The target is a DUF1871 family protein from Xanthomonadaceae, possibly a single domain of it: MSGRPRRSQAELRRAVGEVLHYLWDPIGVADVPDARSEYDAYADRIFAMLVHGSSERDIATALQDIAQQQMGLHGTEPHADRIARTLTAWREAAPGQE

The starting binder is an antibody Fv: VH: EVQLVESGGGLVQPGGSLRLSCAASGFTLSYIWMHWVRQAPGKGLEWVASILAKGNYPYYADSVKGRFTISADTSKNTAYLQMNSLRAEDTAVYYCARAVGGPGSPRGSGFGYWGQGTLVTVSS VL: DIQMTQSPSSLSASVGDRVTITCRASQDTFSPVAWYQQKPGKAPKLLIYSDDNLQSGVPSRFSGSRSGTDFTLTISSLQPEDFATYYCQQFNGPTRKLTFGQGTKVEIK

Computed backbone of the complex, before any changes:
Amino acid sequence: MSGRPRRSQAELRRAVGEVLHYLWDPIGVADVPDARSEYDAYADRIFAMLVHGSSERDIATALQDIAQQQMGLHGTEPHADRIARTLTAWREAAPGQE
Amino acid sequence: EVQLVESGGGLVQPGGSLRLSCAASGFTLSYIWMHWVRQAPGKGLEWVASILAKGNYPYYADSVKGRFTISADTSKNTAYLQMNSLRAEDTAVYYCARAVGGPGSPRGSGFGYWGQGTLVTVSS
Amino acid sequence: DIQMTQSPSSLSASVGDRVTITCRASQDTFSPVAWYQQKPGKAPKLLIYSDDNLQSGVPSRFSGSRSGTDFTLTISSLQPEDFATYYCQQFNGPTRKLTFGQGTKVEIK
């Protein structure tokens, strides 16, 4: 009868922030305590995309574009793909209206 | 094309000061870890300091902590190494370097871009 | 602190030989290792990053591998232009320090 509770949207937003900071971390600040907020605005954008049903490809493209356009980093596509899979997996576990 | 050009090296007496510059082109310095690595004559490579200009996060080797200050000026796309209280063992060619880039470990990803080096000689 | 110990400190080999240089970390930090080549009077040149990734423009005779705290740079068929000193490098996440090995000088017979 019982199973694990589904994740709330608040839990999903928190997970997005942690994934971006600890796993994506394109500029290498995961080990810098004072840099915790470096990705907060991007986390808000990625969270909005997830709740509006954006595809894994769209998430990966967004991450790659942020790294390239905002940070000047190249060659990030395979990492962005892995992170997008992680993020969409968290969305699949989140509570839906159904 | 990424380029790094060091300048500011020279001869200085023990106890003196010197400021090295690393002018970067072909990328925006703001979101990139920049590093100083030195090499004493006939010796191996020694990491000196690193900085991420965004948020100003500097780190130092124990041998220079308290004497050297790494900084960055994003408006000039230039990193600096202020060296105070210089000692004979600080005599070296000083390189600035930048990681290859890429996610997960920019500081540990290896330094794909190096300047030509600038010589600092600390001698009476 | 993590120390990186390279061996051998020097070696001589003939063109065509397989050359192996080992770098050992004093403890396992799980941090990736990079390898550099340096010729006299020049800045170091990155060969391998993240243990086994070949940097763009580096000949395929160079390869890297990891086994625990042992890291290996291999030159499958030594060429005359491979005369140089080689360094390993590791980043220590907890202390935020970078450490180079002491170097291995490769001489062509």
């Amino acid at each position: 009868m019982s199973g694990r509770p589904r994740r709330s949207q608040a839990e999903l937003r928190r997970a997005v922030g942690e994934v971006l900071h600890y796993l994506w971390d394109p500029i290498g600040v995961a080990d810098v305590p004072d840099a915790r907020s470096e990705y907060d605005a991007y986390a808000d954008r990625i969270f909005a995309m997830l709740v509006h049903g954006s595809s894994e490809r769209d998430i990966a493209t967004a991450l790659q574009d942020i790294a390239q356009q905002q940070m000047g980093l190249h060659g990030t596509e395979p990492h962005a793909d892995r992170i997008a899979r992680t993020l969409t997996a968290w969305r699949e576990a989140a509570p839906g209206q159904e | 094309e990424v380029q790094l050009v060091e300048s500011g090296g020279g001869l200085v007496q023990p106890g003196g000061s010197l400021r090295l510059s690393c002018a970067a082109s072909g990328f925006t310095l703001s979101y990139i870890w920049m590093h100083w690595v030195r090499q004493a004559p006939g010796k191996g490579l020694e990491w000196v300091a690193s900085i991420l200009a965004k948020g100003n996060y500097p780190y130092y080797a124990d041998s220079v902590k308290g004497r050297f200050t790494i900084s960055a000026d994003t408006s000039k796309n230039t990193a600096y190494l202020q060296m105070n209280s210089l000692r004979a063992e600080d005599t070296a060619v000083y390189y600035c370097a930048r990681a290859v880039g890429g996610p997960g470990s920019p500081r540990g990803s290896g330094f794909g871009y190096w300047g030509q080096g600038t010589l600092v000689t600390v001698s009476s | 602190d993590i120390q990186m110990t390279q061996s051998p400190s020097s070696l001589s080999a003939s063109v065509g030989d397989r050359v192996t240089i080992t770098c050992r970390a004093s403890q396992d930090t799980f941090s990736p290792v990079a390898w550099y080549q340096q010729k006299p009077g020049k800045a170091p040149k990155l060969l391998i990053y993240s243990d086994d990734n070949l940097q763009s423009g580096v000949p395929s005779r160079f390869s890297g591998s990891r086994s625990g705290t042992d890291f290996t740079l291999t030159i499958s068929s030594l060429q005359p232009e491979d005369f140089a000193t080689y360094y390993c490098q590791q980043f220590n996440g907890p202390t935020r320090k970078l450490t180079f090995g002491q170097g291995t000088k490769v001489e062509i017979k």

The site centers on a target loop running from Asp25 to Ala35, which mixes nonpolar side chains, accessible backbone and aspartates. Helical residues Glu38, Gln70, Met71, Thr76 and His79 also take part. VH supplies most of the starting contacts, while VL reaches target Asp31. Residues are numbered sequentially along each chain, not by an antibody scheme.

Each mutant is compared with the parent, the best design up to that point. All structures, and all gains, losses and neutral effects, are computed estimates rather than measurements.

## Mutant 1: VH L52S/G55L

Both substitutions lie in CDR-H2, where Leu52 rests against target Ile27 and Gly55 only grazes target Glu38. The pair is predicted to be harmful. The mutant cannot be placed reliably on the target, so its contacts are unknown. Serine may give up nonpolar packing, or leucine may crowd the loop, and the two effects cannot be separated.

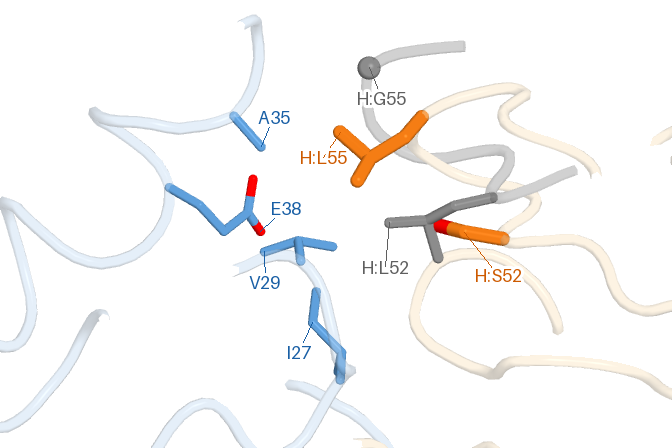
VH L52S/G55L near target Ile27, Val29, Ala35 and Glu38, with old side chains in gray, new ones in orange and target residues in blue. In every panel, a dashed line is a polar contact in that particular model; the description keeps to bonds found in a majority of the models.

## Mutant 2: VL R96K

Arg96 in CDR-L3 donates a hydrogen bond to the backbone of target Asp31. Replacing it with lysine is expected to hurt, and no dependable binding mode emerges. Because the positive charge is retained, the position probably relies on arginine's longer reach or the hydrogen-bonding geometry of its guanidinium group.

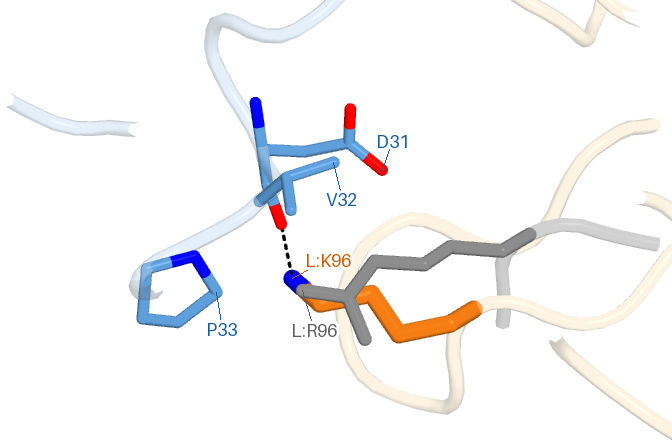
VL R96K beside target Asp31, Val32 and Pro33.

## Mutant 3: VH W33L/P103Q

Trp33 in CDR-H1 hydrogen-bonds to the target backbone at Ile27 and Gly28 and lies against target Val32. Pro103 in CDR-H3 contacts target Thr76 and His79. The combination is predicted to be harmful, leaving the arrangement of the complex uncertain. Leucine lacks the indole hydrogen-bond donor and glutamine lacks proline's rigidity, so either substitution could be responsible.

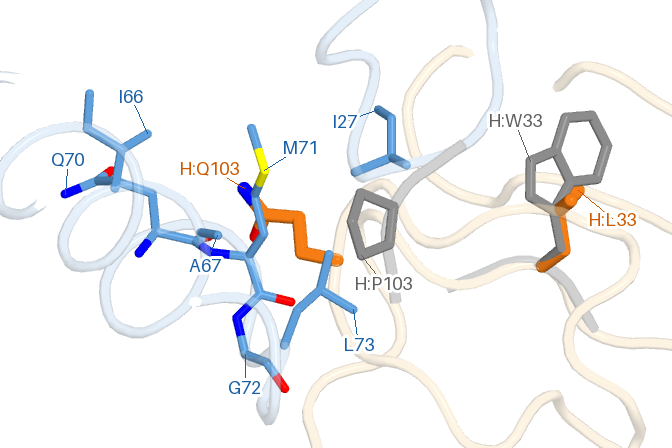
VH W33L/P103Q overlaid on the parent's pose, with target residues including Ile27, Gln70, Met71 and Leu73.

## Mutant 4: VH Y57P/VL R96K

Tyr57 in CDR-H2 covers target Val32, Asp34 and Ala35 and hydrogen-bonds to the target's Asp34 backbone and Glu38. VL Arg96 bonds to the backbone of target Asp31. Changing both is expected to hurt, and the resulting contacts cannot be assigned. Proline removes the aromatic ring and hydroxyl, but VL R96K is unfavorable alone, so the share due to Y57P is unknown.

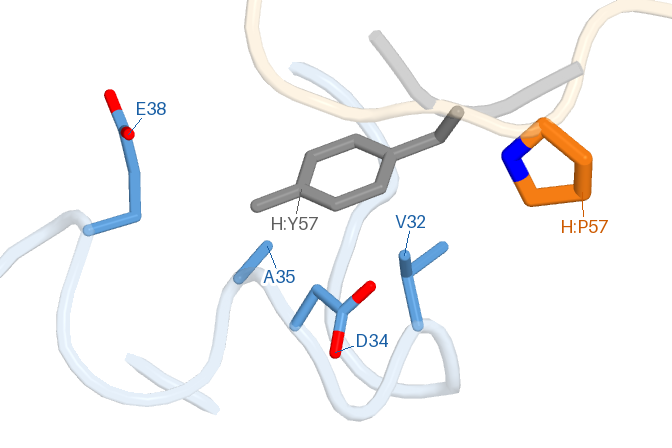
VH Y57P with target Val32, Asp34, Ala35 and Glu38.

## Mutant 5: VH Y57T

Here VH Tyr57, which spans target Val32, Asp34 and Ala35 and bonds to Glu38, changes on its own. Threonine is predicted to be harmful and yields no well-defined complex. It retains a hydroxyl, but is probably too short to reach the glutamate or cover the surface beneath the tyrosine ring.

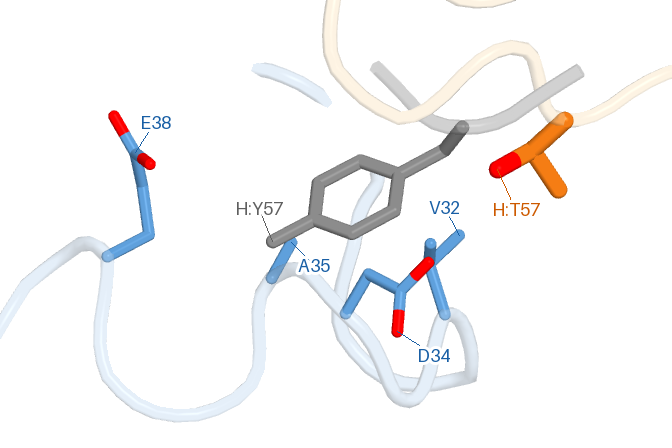
VH Y57T with target Val32, Asp34, Ala35 and Glu38.

## Mutant 6: VH G102F

Gly102 in CDR-H3 makes only glancing contact with target Pro26. Phenylalanine here is expected to help greatly, and the mutant becomes the parent.

The new ring packs against target Pro26, Thr76 and His79, taking over the threonine and histidine from VH Pro103. Aromatic rings pack well against proline and histidine, and this one probably fills space that glycine leaves empty between the target's loop and helix.

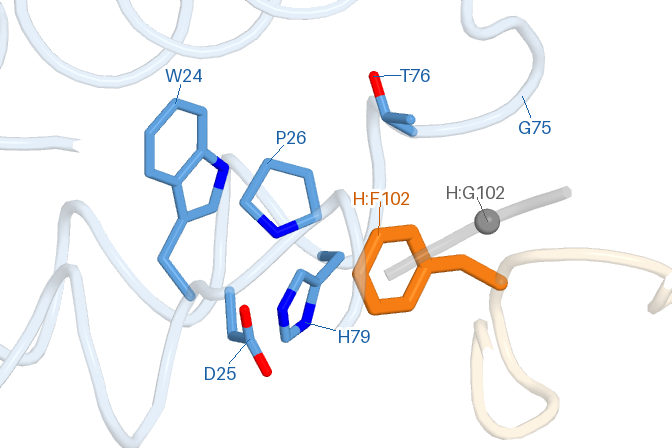
VH G102F among target Trp24, Asp25, Pro26, Gly75, Thr76 and His79.

## Mutant 7: VH L52V/Y57F

In the new parent, VH Leu52 still contacts target Ile27, and VH Tyr57 retains its packing and its hydrogen bond to target Glu38. These conservative substitutions are together predicted to be very harmful, with no trustworthy placement of the binder. Valine may fall short of Ile27, and phenylalanine lacks the hydroxyl that bonds to Glu38. Either loss could matter.

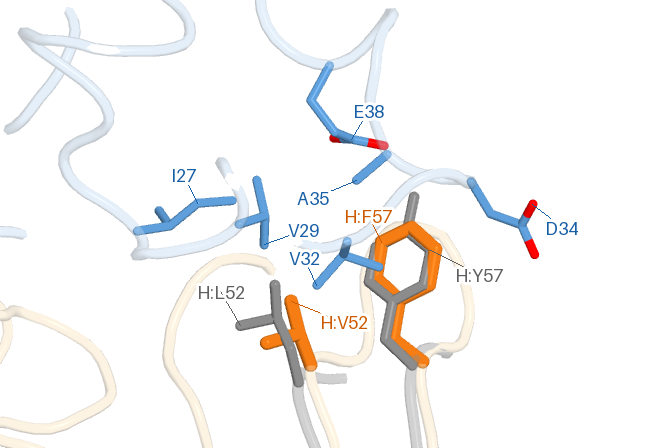
VH L52V/Y57F near target Ile27, Val29, Val32, Asp34, Ala35 and Glu38.

## Mutant 8: VH W33L/P106I

VH Trp33 engages the backbone of target Ile27 and Gly28, while Pro106 in CDR-H3 now sits against target Pro26 and Gly28. The pair is expected to hurt severely, and its contacts remain unresolved. Loss of the indole's hydrogen bonding is a plausible cause, but W33L again accompanies a proline replacement that could reshape CDR-H3.

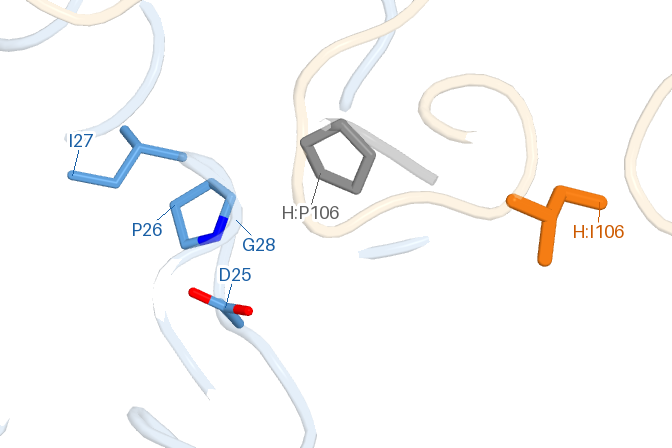
VH P106I overlaid on the parent's pose, beside target Asp25, Pro26, Ile27 and Gly28.

## Mutant 9: VH Y57D

Aspartate replaces VH Tyr57, whose target partners are Val32, Asp34, Ala35 and Glu38. The substitution is predicted to be very harmful, and no reliable complex results. As with threonine, losing the ring probably costs packing. Aspartate may also be repelled by the neighboring target carboxylates.

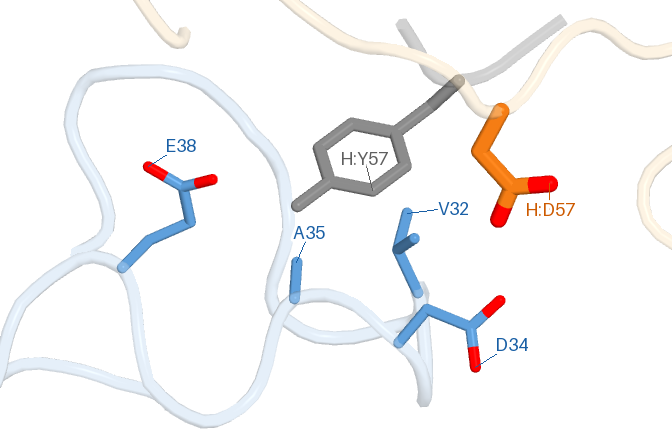
VH Y57D overlaid on the parent's pose, with target Val32, Asp34, Ala35 and Glu38.

## Mutant 10: VL S31N/G93K

Ser31 in CDR-L1 has no persistent target contact, and Gly93 in CDR-L3 only brushes target Asp31. The pair is predicted to be helpful, and both substitutions join VH G102F in the parent.

Neither new residue engages the target more than its predecessor. Elsewhere, VH Phe102 gains target Leu73 and Gly75, and VH Pro103 gains target Ile27. VH Pro106 leaves target Gly28, and target Asp31 loses its salt bridge to VH Arg107 and its packing with VL Phe91. Lysine may complement the acidic site, or the loops may settle differently, but direct contacts do not explain the gain and neither substitution can be credited alone.

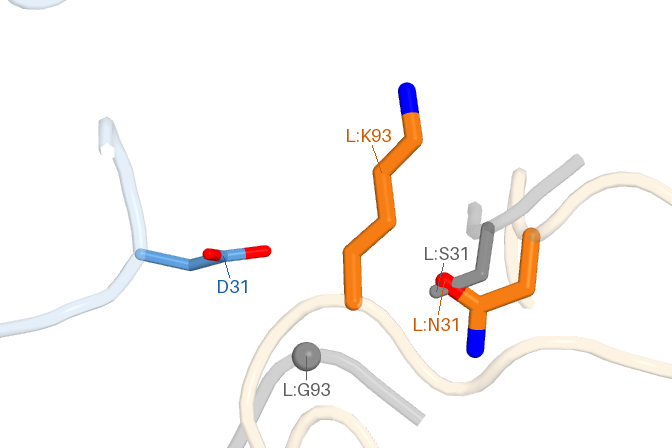
VL S31N/G93K with target Asp31.

## Mutant 11: VH Y31V

Tyr31 in CDR-H1 lies against target Ile27 and Met71. Valine at this position is expected to hurt substantially. It keeps those partners and adds target Leu73, but VH Tyr57 loses packing with target Glu38, and VH Phe102 with target Gly75. The smaller, branched side chain may shift how the binder sits, so a longer list of local neighbors need not mean a better fit.

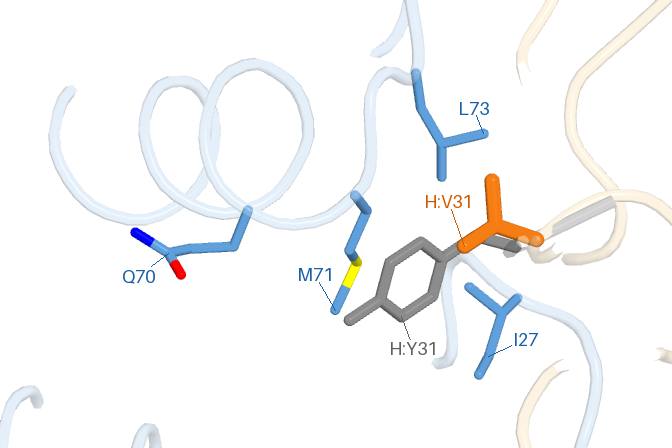
VH Y31V near target Ile27, Gln70, Met71 and Leu73.

## Mutant 12: VH Y57F/P103K

In this parent, VH Tyr57 both packs against and hydrogen-bonds to target Glu38, and VH Pro103 contacts target Ile27. The combination is predicted to be very harmful.

Phe57 keeps target Val32, Asp34 and Ala35 but loses Glu38, while Lys103 merely skims target Gly75. VH Phe102 loses target Leu73 and Gly75, and VH Gly104 loses its backbone hydrogen bond to target Pro26. New polar contacts from VH Arg107 and VL Arg96 to target Asp31 apparently do not compensate. The missing hydroxyl and a disturbed CDR-H3 are both plausible causes.

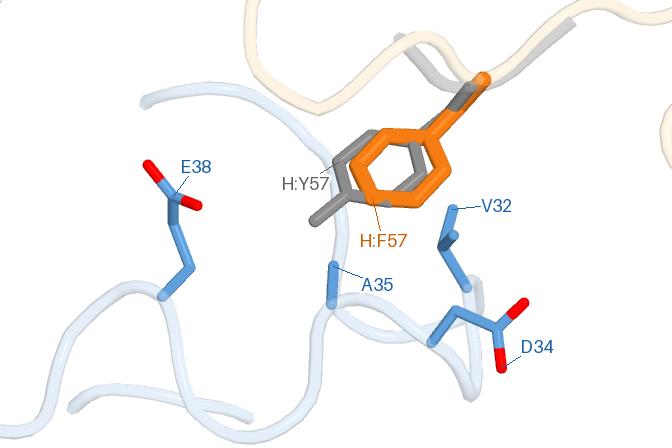
VH Y57F with target Val32, Asp34, Ala35 and Glu38.

## Mutant 13: VH G104K

Gly104 in CDR-H3 forms a main-chain hydrogen bond with the backbone of target Pro26. Lysine is expected to hurt. It finds no lasting target contact, VH Phe102 loses target Gly75, and VL Arg96 loses its bond to the backbone of target Gly28. Other packing rearranges, with VH Pro103 moving from target Ile27 to His79. Glycine probably allows a close approach or backbone conformation that a side chain disfavors.

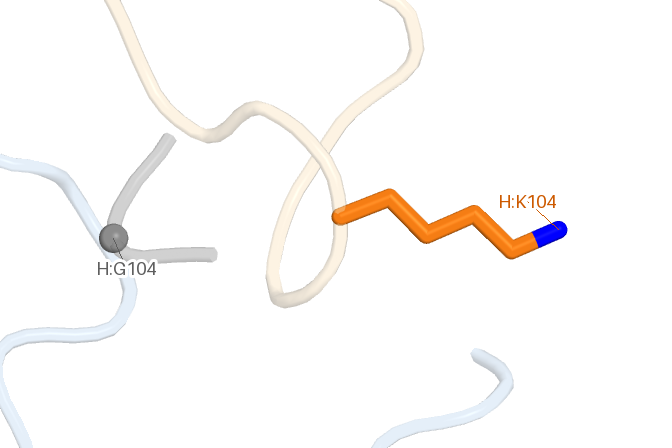
VH G104K with the parent overlaid on the mutant's pose and no target residue near enough to be drawn.

## Mutant 14: VH K54R

Lys54 in CDR-H2 forms a salt bridge with target Glu38. Arginine is predicted to be harmless but offers no clear gain, so the parent keeps lysine. Arg54 makes the same salt bridge, suggesting that either long, positive side chain serves here.

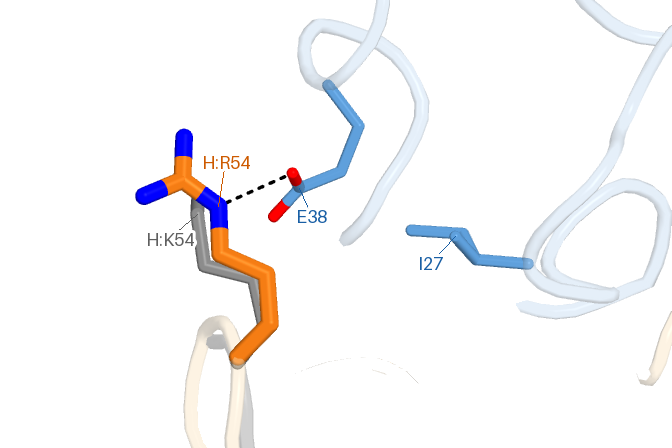
VH K54R with target Ile27 and Glu38.

## Mutant 15: VH F102G

This substitution restores the starting glycine in place of VH Phe102, which contacts target Pro26, Leu73, Gly75, Thr76 and His79. The reversion is expected to hurt greatly.

Gly102 scarcely reaches target Pro26. VH Pro103 returns to target Thr76 and His79 and VH Arg107 to target Asp31, while VH Gly104 and VL Arg96 lose their bonds to the target backbone. The ring therefore appears both to supply packing and to organize nearby contacts.

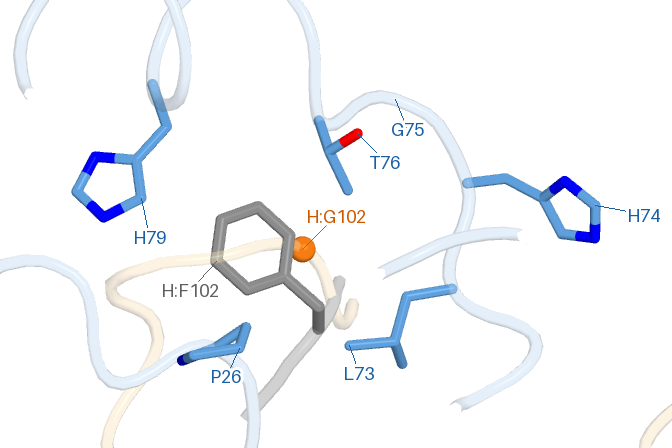
VH F102G among target Pro26, Leu73, His74, Gly75, Thr76 and His79.

## Mutant 16: VH G104V/VL F91N

VH Gly104 bonds to the backbone of target Pro26, and Phe91 in CDR-L3 has only marginal contact with target Asp31. The pair is predicted to be very harmful.

VH Val104 packs against target Asp25 in place of the backbone bond, VL Asn91 has no steady partner, and VL Arg96 loses its bond to target Gly28. VL Thr95 gains target Asp31, and VH Tyr57 gains target Val29. The result fits a preference for glycine at VH 104, although F91N may contribute.

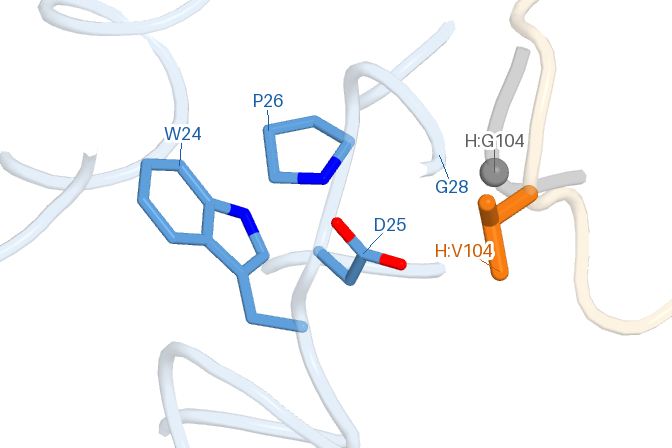
VH G104V near target Trp24, Asp25, Pro26 and Gly28.

## Final design and target preferences

The best design is mutant 10, carrying VH G102F and VL S31N/G93K: VH: EVQLVESGGGLVQPGGSLRLSCAASGFTLSYIWMHWVRQAPGKGLEWVASILAKGNYPYYADSVKGRFTISADTSKNTAYLQMNSLRAEDTAVYYCARAVGFPGSPRGSGFGYWGQGTLVTVSS VL: DIQMTQSPSSLSASVGDRVTITCRASQDTFNPVAWYQQKPGKAPKLLIYSDDNLQSGVPSRFSGSRSGTDFTLTISSLQPEDFATYYCQQFNKPTRKLTFGQGTKVEIK

It is predicted to be far better than the starting design, and its interface is modelled with moderate confidence.

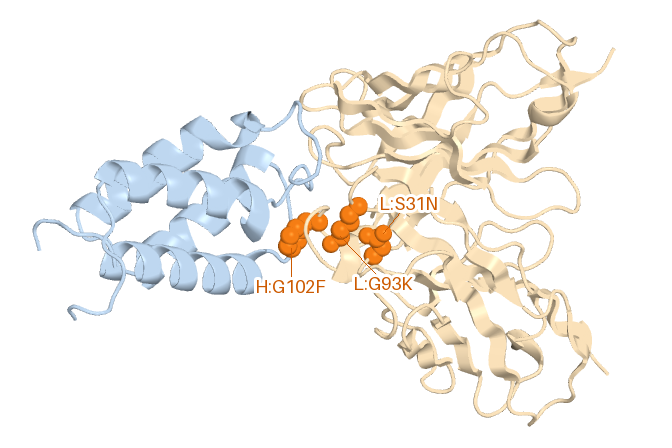
The final complex, with the target in pale blue, the binder in pale orange and side chains that differ from the start as orange spheres.

The predictions most clearly favor a large nonpolar ring at VH 102, where phenylalanine links target Pro26 to the surface from Leu73 to His79. Glycine is favored at VH 104 for backbone pairing with target Pro26, and tyrosine over valine at VH 31, against target Ile27 and Met71.

Along the acidic part of the site, the predictions favor tyrosine at VH 57, with its ring on target Val32, Asp34 and Ala35 and its hydroxyl at Glu38. Either lysine or arginine at VH 54 pairs with that glutamate, whereas VL 96 prefers arginine, which in the final design engages target Asp31 and the Gly28 backbone. VL Asn31 and Lys93 are favored as a pair, probably indirectly. VH Trp33 and Leu52, around target Ile27, and VH Pro103 and Pro106 appear worth retaining, although that evidence comes only from paired substitutions.

The predictions argue against shrinking the interface aromatics, placing an acid at VH 57 or adding a bulky side chain at VH 104.